The starting design is a 68-residue minibinder with two helices and a three-stranded sheet, set against a bacterial TnsA endonuclease N-terminal domain-containing protein. Every structure and binding effect here is a computational prediction, with no experimental measurement behind it.

Target: MVYQRTTEQKRHDLANARAYEDYVAVQVGVPVHTRFDARDDLDIWHPGWMLEIKEKNQPLTERWHLLDGVEERNLFVLDELTVRKALSWYPGVFLLLRDNAHDHHLPEDQRQPRLFLAPIWEIVGVKRERVDRGGKGKWILDLTDFTRLADEANVPEFAHHALTEQKWKQSHCLGGSVEQV

Starting design: SEYERRLRAAQEEIARNPDATADDILDFLQRRLPDAVVISVRVFKDGTVKILIRFPGQRPYVLTFKLQ

Predicted starting complex, target first:
């Protein structure tokens, strides 16, 4: 049986999403009352970069298992409209992808979210499957293609590092390196 | 420096596990270097790992290495 969300359920889901956005704003040092959320605005506007937040709150059903070799716990579905919105502010845009679903089998008080952070140029550059569900484009992504972030408060340090570009390329490291930045 | 020595030791321990995931590495670093803030961990498809990590009062370090 397929259930559709009621108007009341939609209001509750929006309130929960707003609460997390407010929490992240505090964590990254953006005053909650200064957020601009009209029309095409991204969720968080920080000096020098912007952040869009998306959450996976439920395990995906098998109809979404379209990216070969990727376990469901690492699948993430992103609206194509979100990608388009983020691209209009290129290059200083990051997506914070919060996975609340990977440990859904545990009691709620034992669950721990996983956080992934990706600049928009990585989002558009990774292998993906695109599908149309209900008249809307959806991108199916592999979370392991993105940076695992320890805490929302770490977004500014990561964003600064990513935007100032790394001096090493992955292929140049023989035996590893440790560099203070 | 002492921080650099500690980071290289941790890097060598991580590199010995060719199957390490970003979750594994994050958990290990938090236990092995409890005085540090692990900012981010990325494991690339070719086994390259990139870690951003900071000790109190210091600028961040970037670790880049390949899993054995």
């Amino acid at each position: 049986m397929v259930y559709q969300r009621t108007t009341e359920q939609k209001r509750h889901d929006l309130a929960n999403a707003r609460a997390y956005e407010d929490y992240v704003a505090v964590q990254v040092g953006v005053p909650v009352h200064t957020r601009f959320d009209a029309r095409d605005d991204l969720d968080i506007w920080h000096p020098g970069w912007m952040l869009e937040i998306k959450e996976k709150n439920q395990p995906l059903t098998e109809r979404w298992h379209l990216l070969d070799g990727v376990e469901e716990r690492n699948l993430f579905v992103l609206d194509e409209l979100t990608v388009r919105k983020a691209l209009s502010w290129y290059p200083g845009v990051f997506l914070l992808l919060r996975d609340n679903a990977h440990d859904h089998h545990l009691p709620e008080d034992q669950r721990q979210p996983r956080l992934f952070l990706a600049p928009i140029w990585e989002i558009v550059g990774v292998k993906r499957e695109r599908v149309d569900r209900g008249g809307k484009g959806k991108w199916i992504l592999d979370l392991t293609d993105f940076t695992r972030l320890a805490d929302e408060a770490n977004v500014p340090e990561f964003a600064h590092h990513a935007l100032t570009e790394q001096k090493w390329k992955q292929s140049h490291c023989l035996g590893g390196s440790v560099e203070q930045v | 420096s002492e921080y650099e020595r500690r980071l290289r030791a941790a890097q060598e321990e991580i590199a010995r596990n060719p199957d390490a995931t970003a979750d594994d590495i994050l958990d290990f670093l938090q236990r092995r270097l409890p005085d540090a803030v692990v900012i981010s961990v990325r494991v690339f498809k070719d086994g390259t790992v990139k870690i951003l990590i900071r000790f109190p009062g210091q600028r961040p370090y970037v670790l880049t290495f390949k899993l054995q």

Both edges of the binder's sheet pair with the target's backbone. On the first strand, I39 and V41 hydrogen-bond to target A150 and R148. Along the opposite edge, P60, V62 and T64 pair with the target's tail at V181, E179 and S177. Between these seams, the sheet faces a target helix bearing E157, F158 and H161. Salt bridges link binder D23 to target R114 and R148, and binder R42, K45 and R54 to acidic target residues.

Each new design is built on and compared with the best so far, the incumbent.

Predicted binding by the K50F+R59A variant trails far behind the starting design. Binder R59 had lain against target Q180 and V181, a contact alanine is too short to match, while K50 only grazed target H161. The variant cannot be placed reliably on the target, so neither substitution can be singled out.

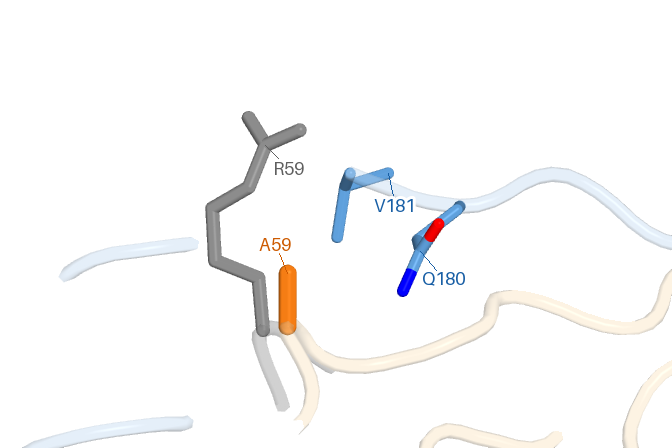
R59A beside target Q180 and V181, with the old side chain gray, the new one orange and target residues blue. Each close-up shows one of several predicted models, with close polar atoms joined by dashes; some don't hold up in repeat predictions, and the text doesn't count them.

The computed outcome of R8Y+I39M+V41S+Y61R is a large loss, with no dependable bound structure. Binder R8 was peripheral, but I39 and V41 formed one seam and Y61 covered target V178 and Q180. Backbone hydrogen bonds can survive a side-chain swap, yet replacing the strand-favoring isoleucine and valine may loosen the strand that presents them.

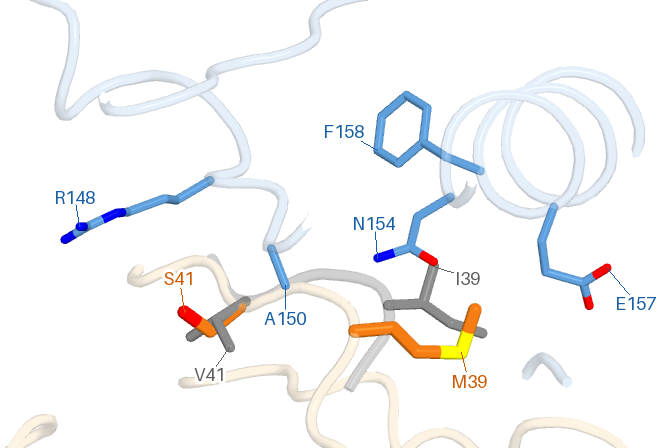
I39M and V41S with target R148, A150, N154, E157 and F158.

With E4A+D23Q, predicted affinity falls steeply and the binder's position becomes uncertain. Binder E4 merely brushed target V178, so the likelier cause is at D23, where neutral glutamine cannot keep the salt bridges to target R114 and R148.

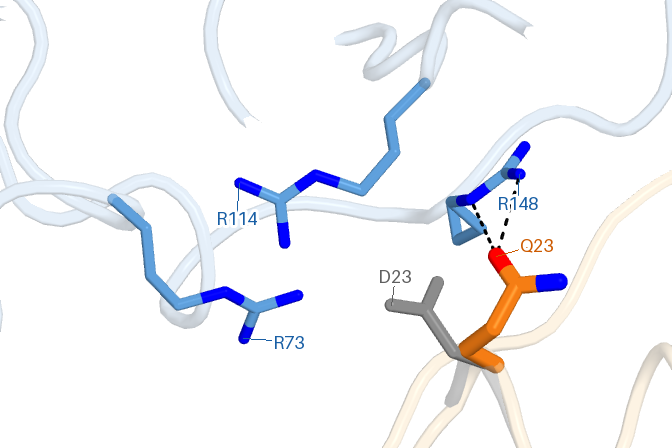
D23Q with target R73, R114 and R148.

For the Q11L+A22R+Q58T+R59V variant, modelled affinity declines sharply, and no convincing complex emerges. Binder Q11 and Q58 only skimmed the target's tail, whereas R59 rested on it. A22 sat against target R148, so an arginine there could bring two positive charges together.

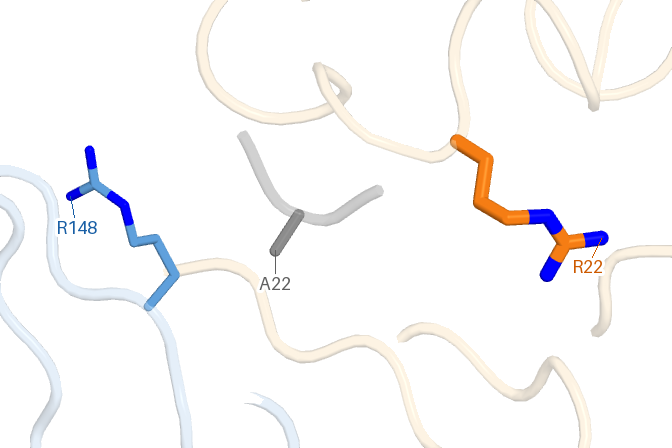
A22R near target R148, with the variant overlaid on the earlier design's pose.

Applied to this binder, L7P+L26D+Y61E+L63F yields a much looser predicted binder with no settled placement. Binder L7, Y61 and L63 all leaned on target V178, and L26 on R148 and A150. Proline tends to break a helix, and the two acids put charge where greasy surfaces met the target, so several explanations are plausible.

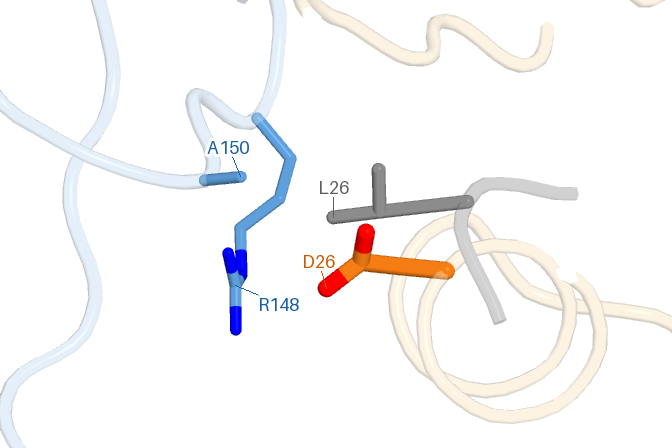
L26D beside target R148 and A150.

Binding by D23R+T64K is predicted to fall well short of the incumbent, still the starting design. Binder K64 keeps the backbone pairing with target S177, and R42 gains contact with target F146. At position 23, however, the salt bridges vanish and the new arginine sits near the positive charge of target R148. That reversal is the most evident cost, though K64 may contribute.

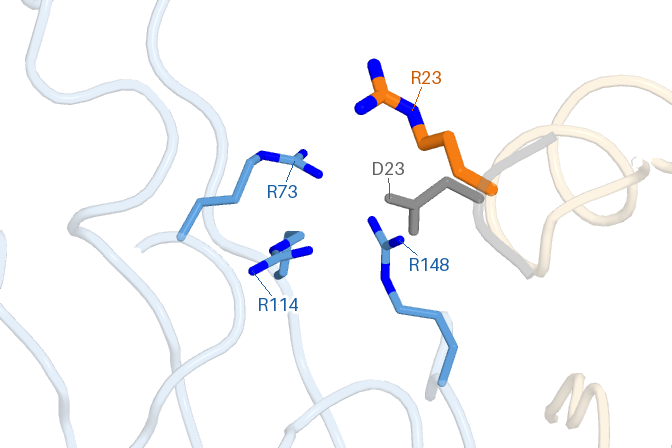
D23R with target R73, R114 and R148.

The modelled result of D23E+L26N is a heavy loss, without a trustworthy pose. Glutamate keeps the charge of binder D23 but reaches farther, while asparagine makes the L26 contact with target R148 and A150 polar. Either the salt bridges need aspartate's geometry, or the leucine matters, or both.

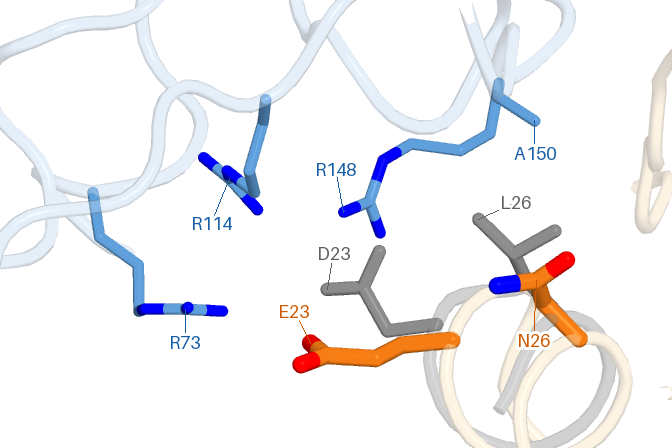
D23E and L26N with target R73, R114, R148 and A150.

Y61F+V62I leaves predicted affinity about where it was. Binder F61 still covers target V178 and Q180, which suggests the tyrosine hydroxyl is dispensable. I62 preserves both the pairing with target E179 and the contact with V181. Binder R42 now meets target F146 and Q58 hydrogen-bonds to target Q180, with no clear net benefit, so the starting design stays.

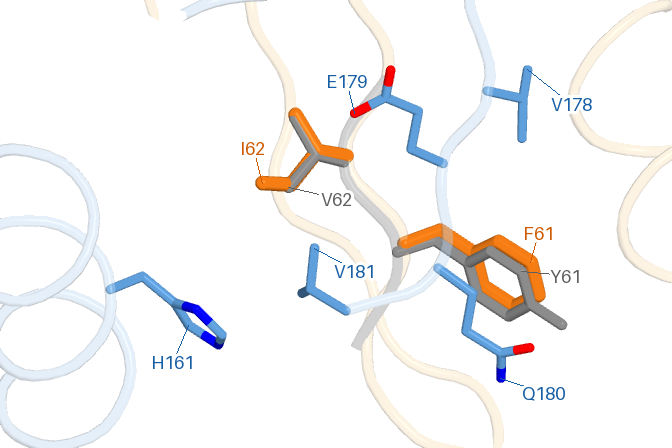
Y61F and V62I with target H161 and V178 through V181.

For R42I+K45E+L52A+V62I, computed affinity drops a long way and the binding mode is unresolved. V62I was just tolerated, which points to the others. Isoleucine cannot make binder R42's salt bridge to target E122, and glutamate at 45 would face target D142 and D145, the acids that lysine paired with. Alanine also shortens the side chain that L52 laid against target H161.

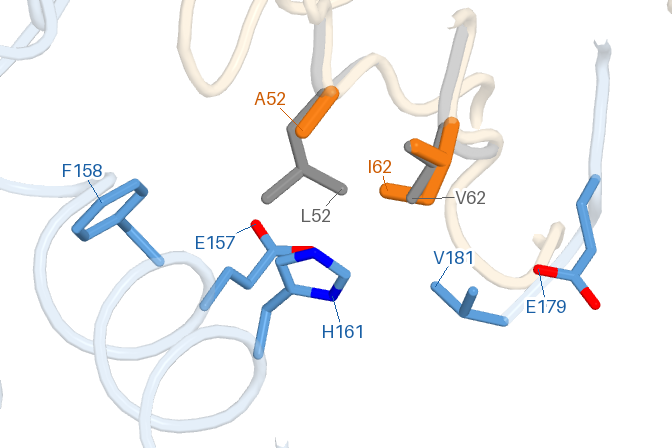
V62I and L52A near target E157, F158, H161, E179 and V181, with the variant superimposed on the earlier design's pose.

L26P+K50M produces a far weaker binder in the prediction, with no credible docking. Proline removes binder L26's side chain from target R148 and A150 and probably distorts the helix that also carries D23. Methionine removes the charge of K50 near target H161, an effect that cannot be separated from the proline's.

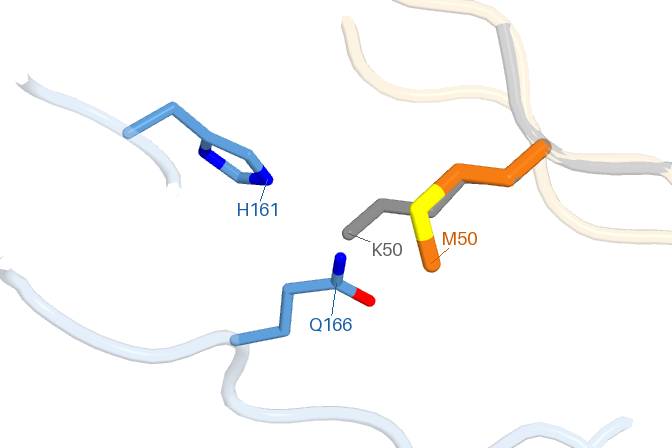
K50M near target H161 and Q166, with the variant placed on the earlier design's pose.

Predicted binding by Y3E+Y61W surpasses the incumbent's. Binder position 3 has no lasting contact with the target before or after. Tryptophan at 61 retains target V178 and Q180 and adds E179, so its broader ring plausibly covers the tail better, although it is not tested alone. Binder R59 gains a hydrogen bond to the backbone of target V181, while I39 loses one to target N154. Both substitutions carry forward in the new incumbent.

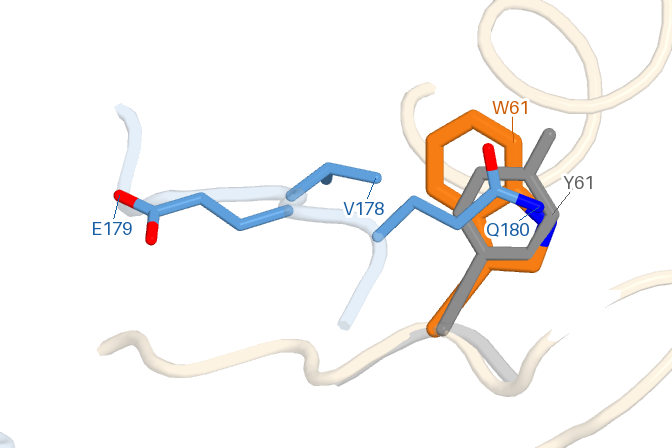
Y61W with target V178, E179 and Q180.

The expected outcome of E4A+Q11A+T64V+K66P is an improvement on that incumbent. Binder V64 maintains the pairing with target S177, and valine's preference for strands may steady this seam. A11 gives up the hydrogen bond that Q11 was making to the backbone of target G175. P66 comes lightly against target G175 and G176, A4 still just brushes V178, and K50 settles against target H161. These contacts do not clearly account for the gain, and all four substitutions carry forward together.

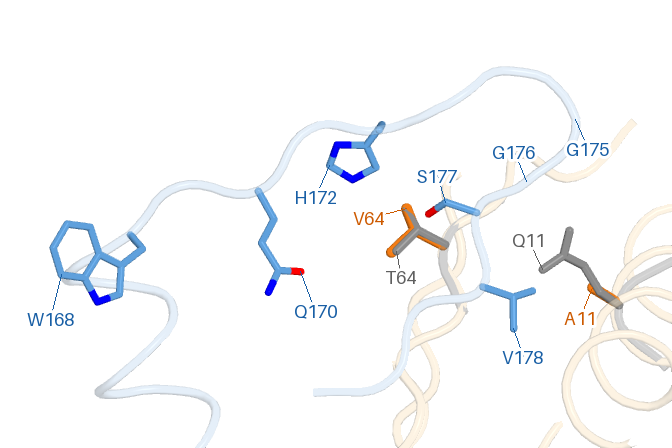
T64V and Q11A with target W168, Q170, H172 and G175 through V178.

With D24E+F44Y, predicted affinity is essentially unchanged. Both swaps are conservative, and neither binder position engages the target consistently in its old or new form. The incumbent is retained.

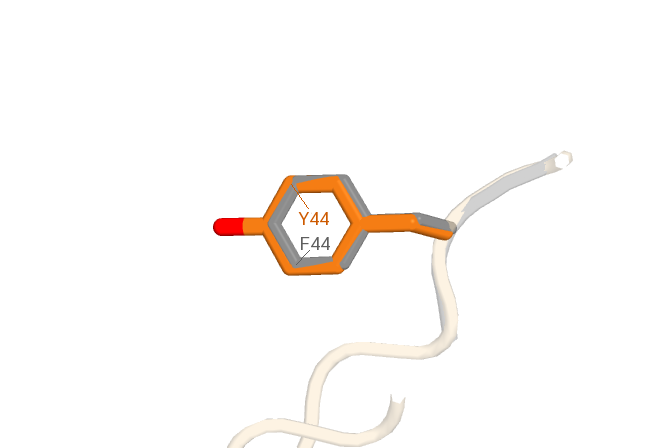
F44Y, with no target residue near enough to be drawn.

For E3L+V38T+K50F+V64E, modelled affinity declines greatly, leaving no reliable complex. In the incumbent, binder K50 hydrogen-bonds to target H161 and forms a salt bridge with E165, neither of which phenylalanine can reproduce. V64E puts a charge on the strand paired with target S177. The other two look milder, since V38 bonded to target N154 through its backbone and E3 had no regular partner.

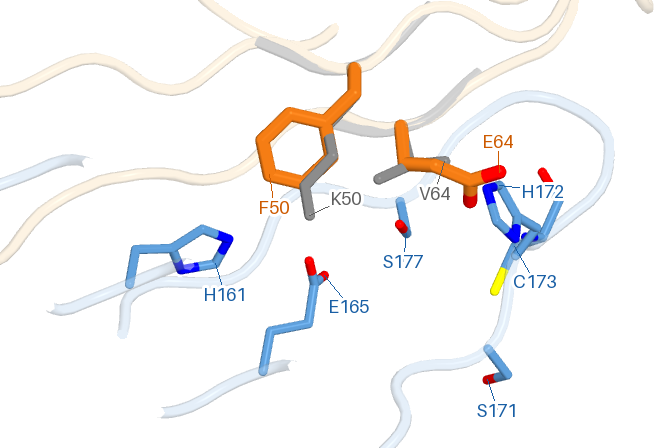
V64E and K50F near target H161, E165, H172 and S177, with the variant overlaid on the earlier design's pose.

A22R+V64Q gives a much looser binder by prediction. Binder R22 reaches target F116 and T144 as well as R148, and hydrogen-bonds to the backbone of L143 and F146. Q64 keeps the S177 pairing and touches target H172, as does binder F44, while S40 meets target F158. But R22 also brings its positive charge near target R114, and binder D23 loses a salt bridge the incumbent makes to target R73. Disturbing this basic patch may cost more than the added contacts return.

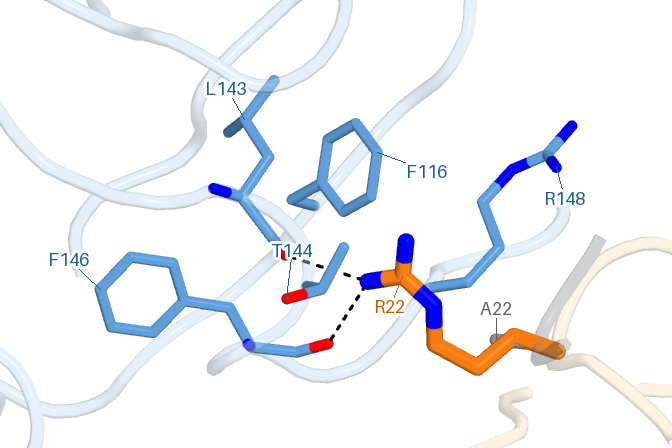
A22R with target F116, L143, T144, F146 and R148.

The best design overall carries Y3E+E4A+Q11A+Y61W+T64V+K66P. Its interface is modelled with confidence, and its predicted binding is far better than the start's.

Best design: SEEARRLRAAAEEIARNPDATADDILDFLQRRLPDAVVISVRVFKDGTVKILIRFPGQRPWVLVFPLQ

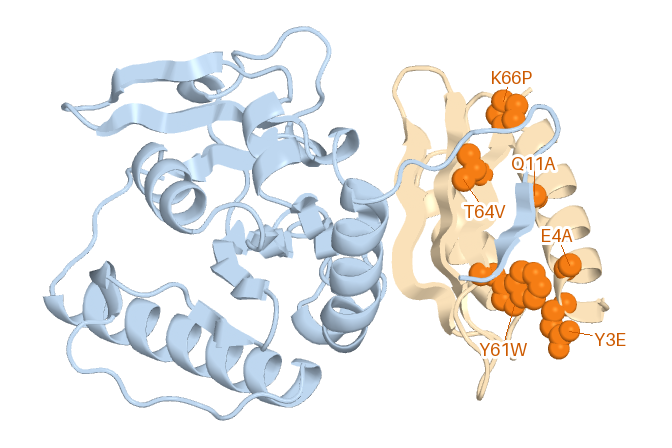
The whole final complex, with the target pale blue, the binder pale orange and side chains that differ from the start as orange spheres.

For this target, the predictions favor a sheet that pairs along both edges, with branched, strand-forming side chains at binder positions 39, 41, 62 and 64. The target's tail suits an aromatic ring at 61, tryptophan in the best design, with L7 and L63 against target V178 and R59 along Q180 and V181. The basic patch of target R73, R114 and R148 favors aspartate at binder 23, flanked by small A22 and hydrophobic L26. The target's acids are matched by binder R42, K45, K50 and R54, while L52 covers target F158 and H161.

The predictions argue against arginine at binder 22 or 23, an acid at 45, charge at 61, long polar side chains at 64 and proline within the helices. Because every substitution came with others, these are inferences from combinations, and no single change is proven responsible.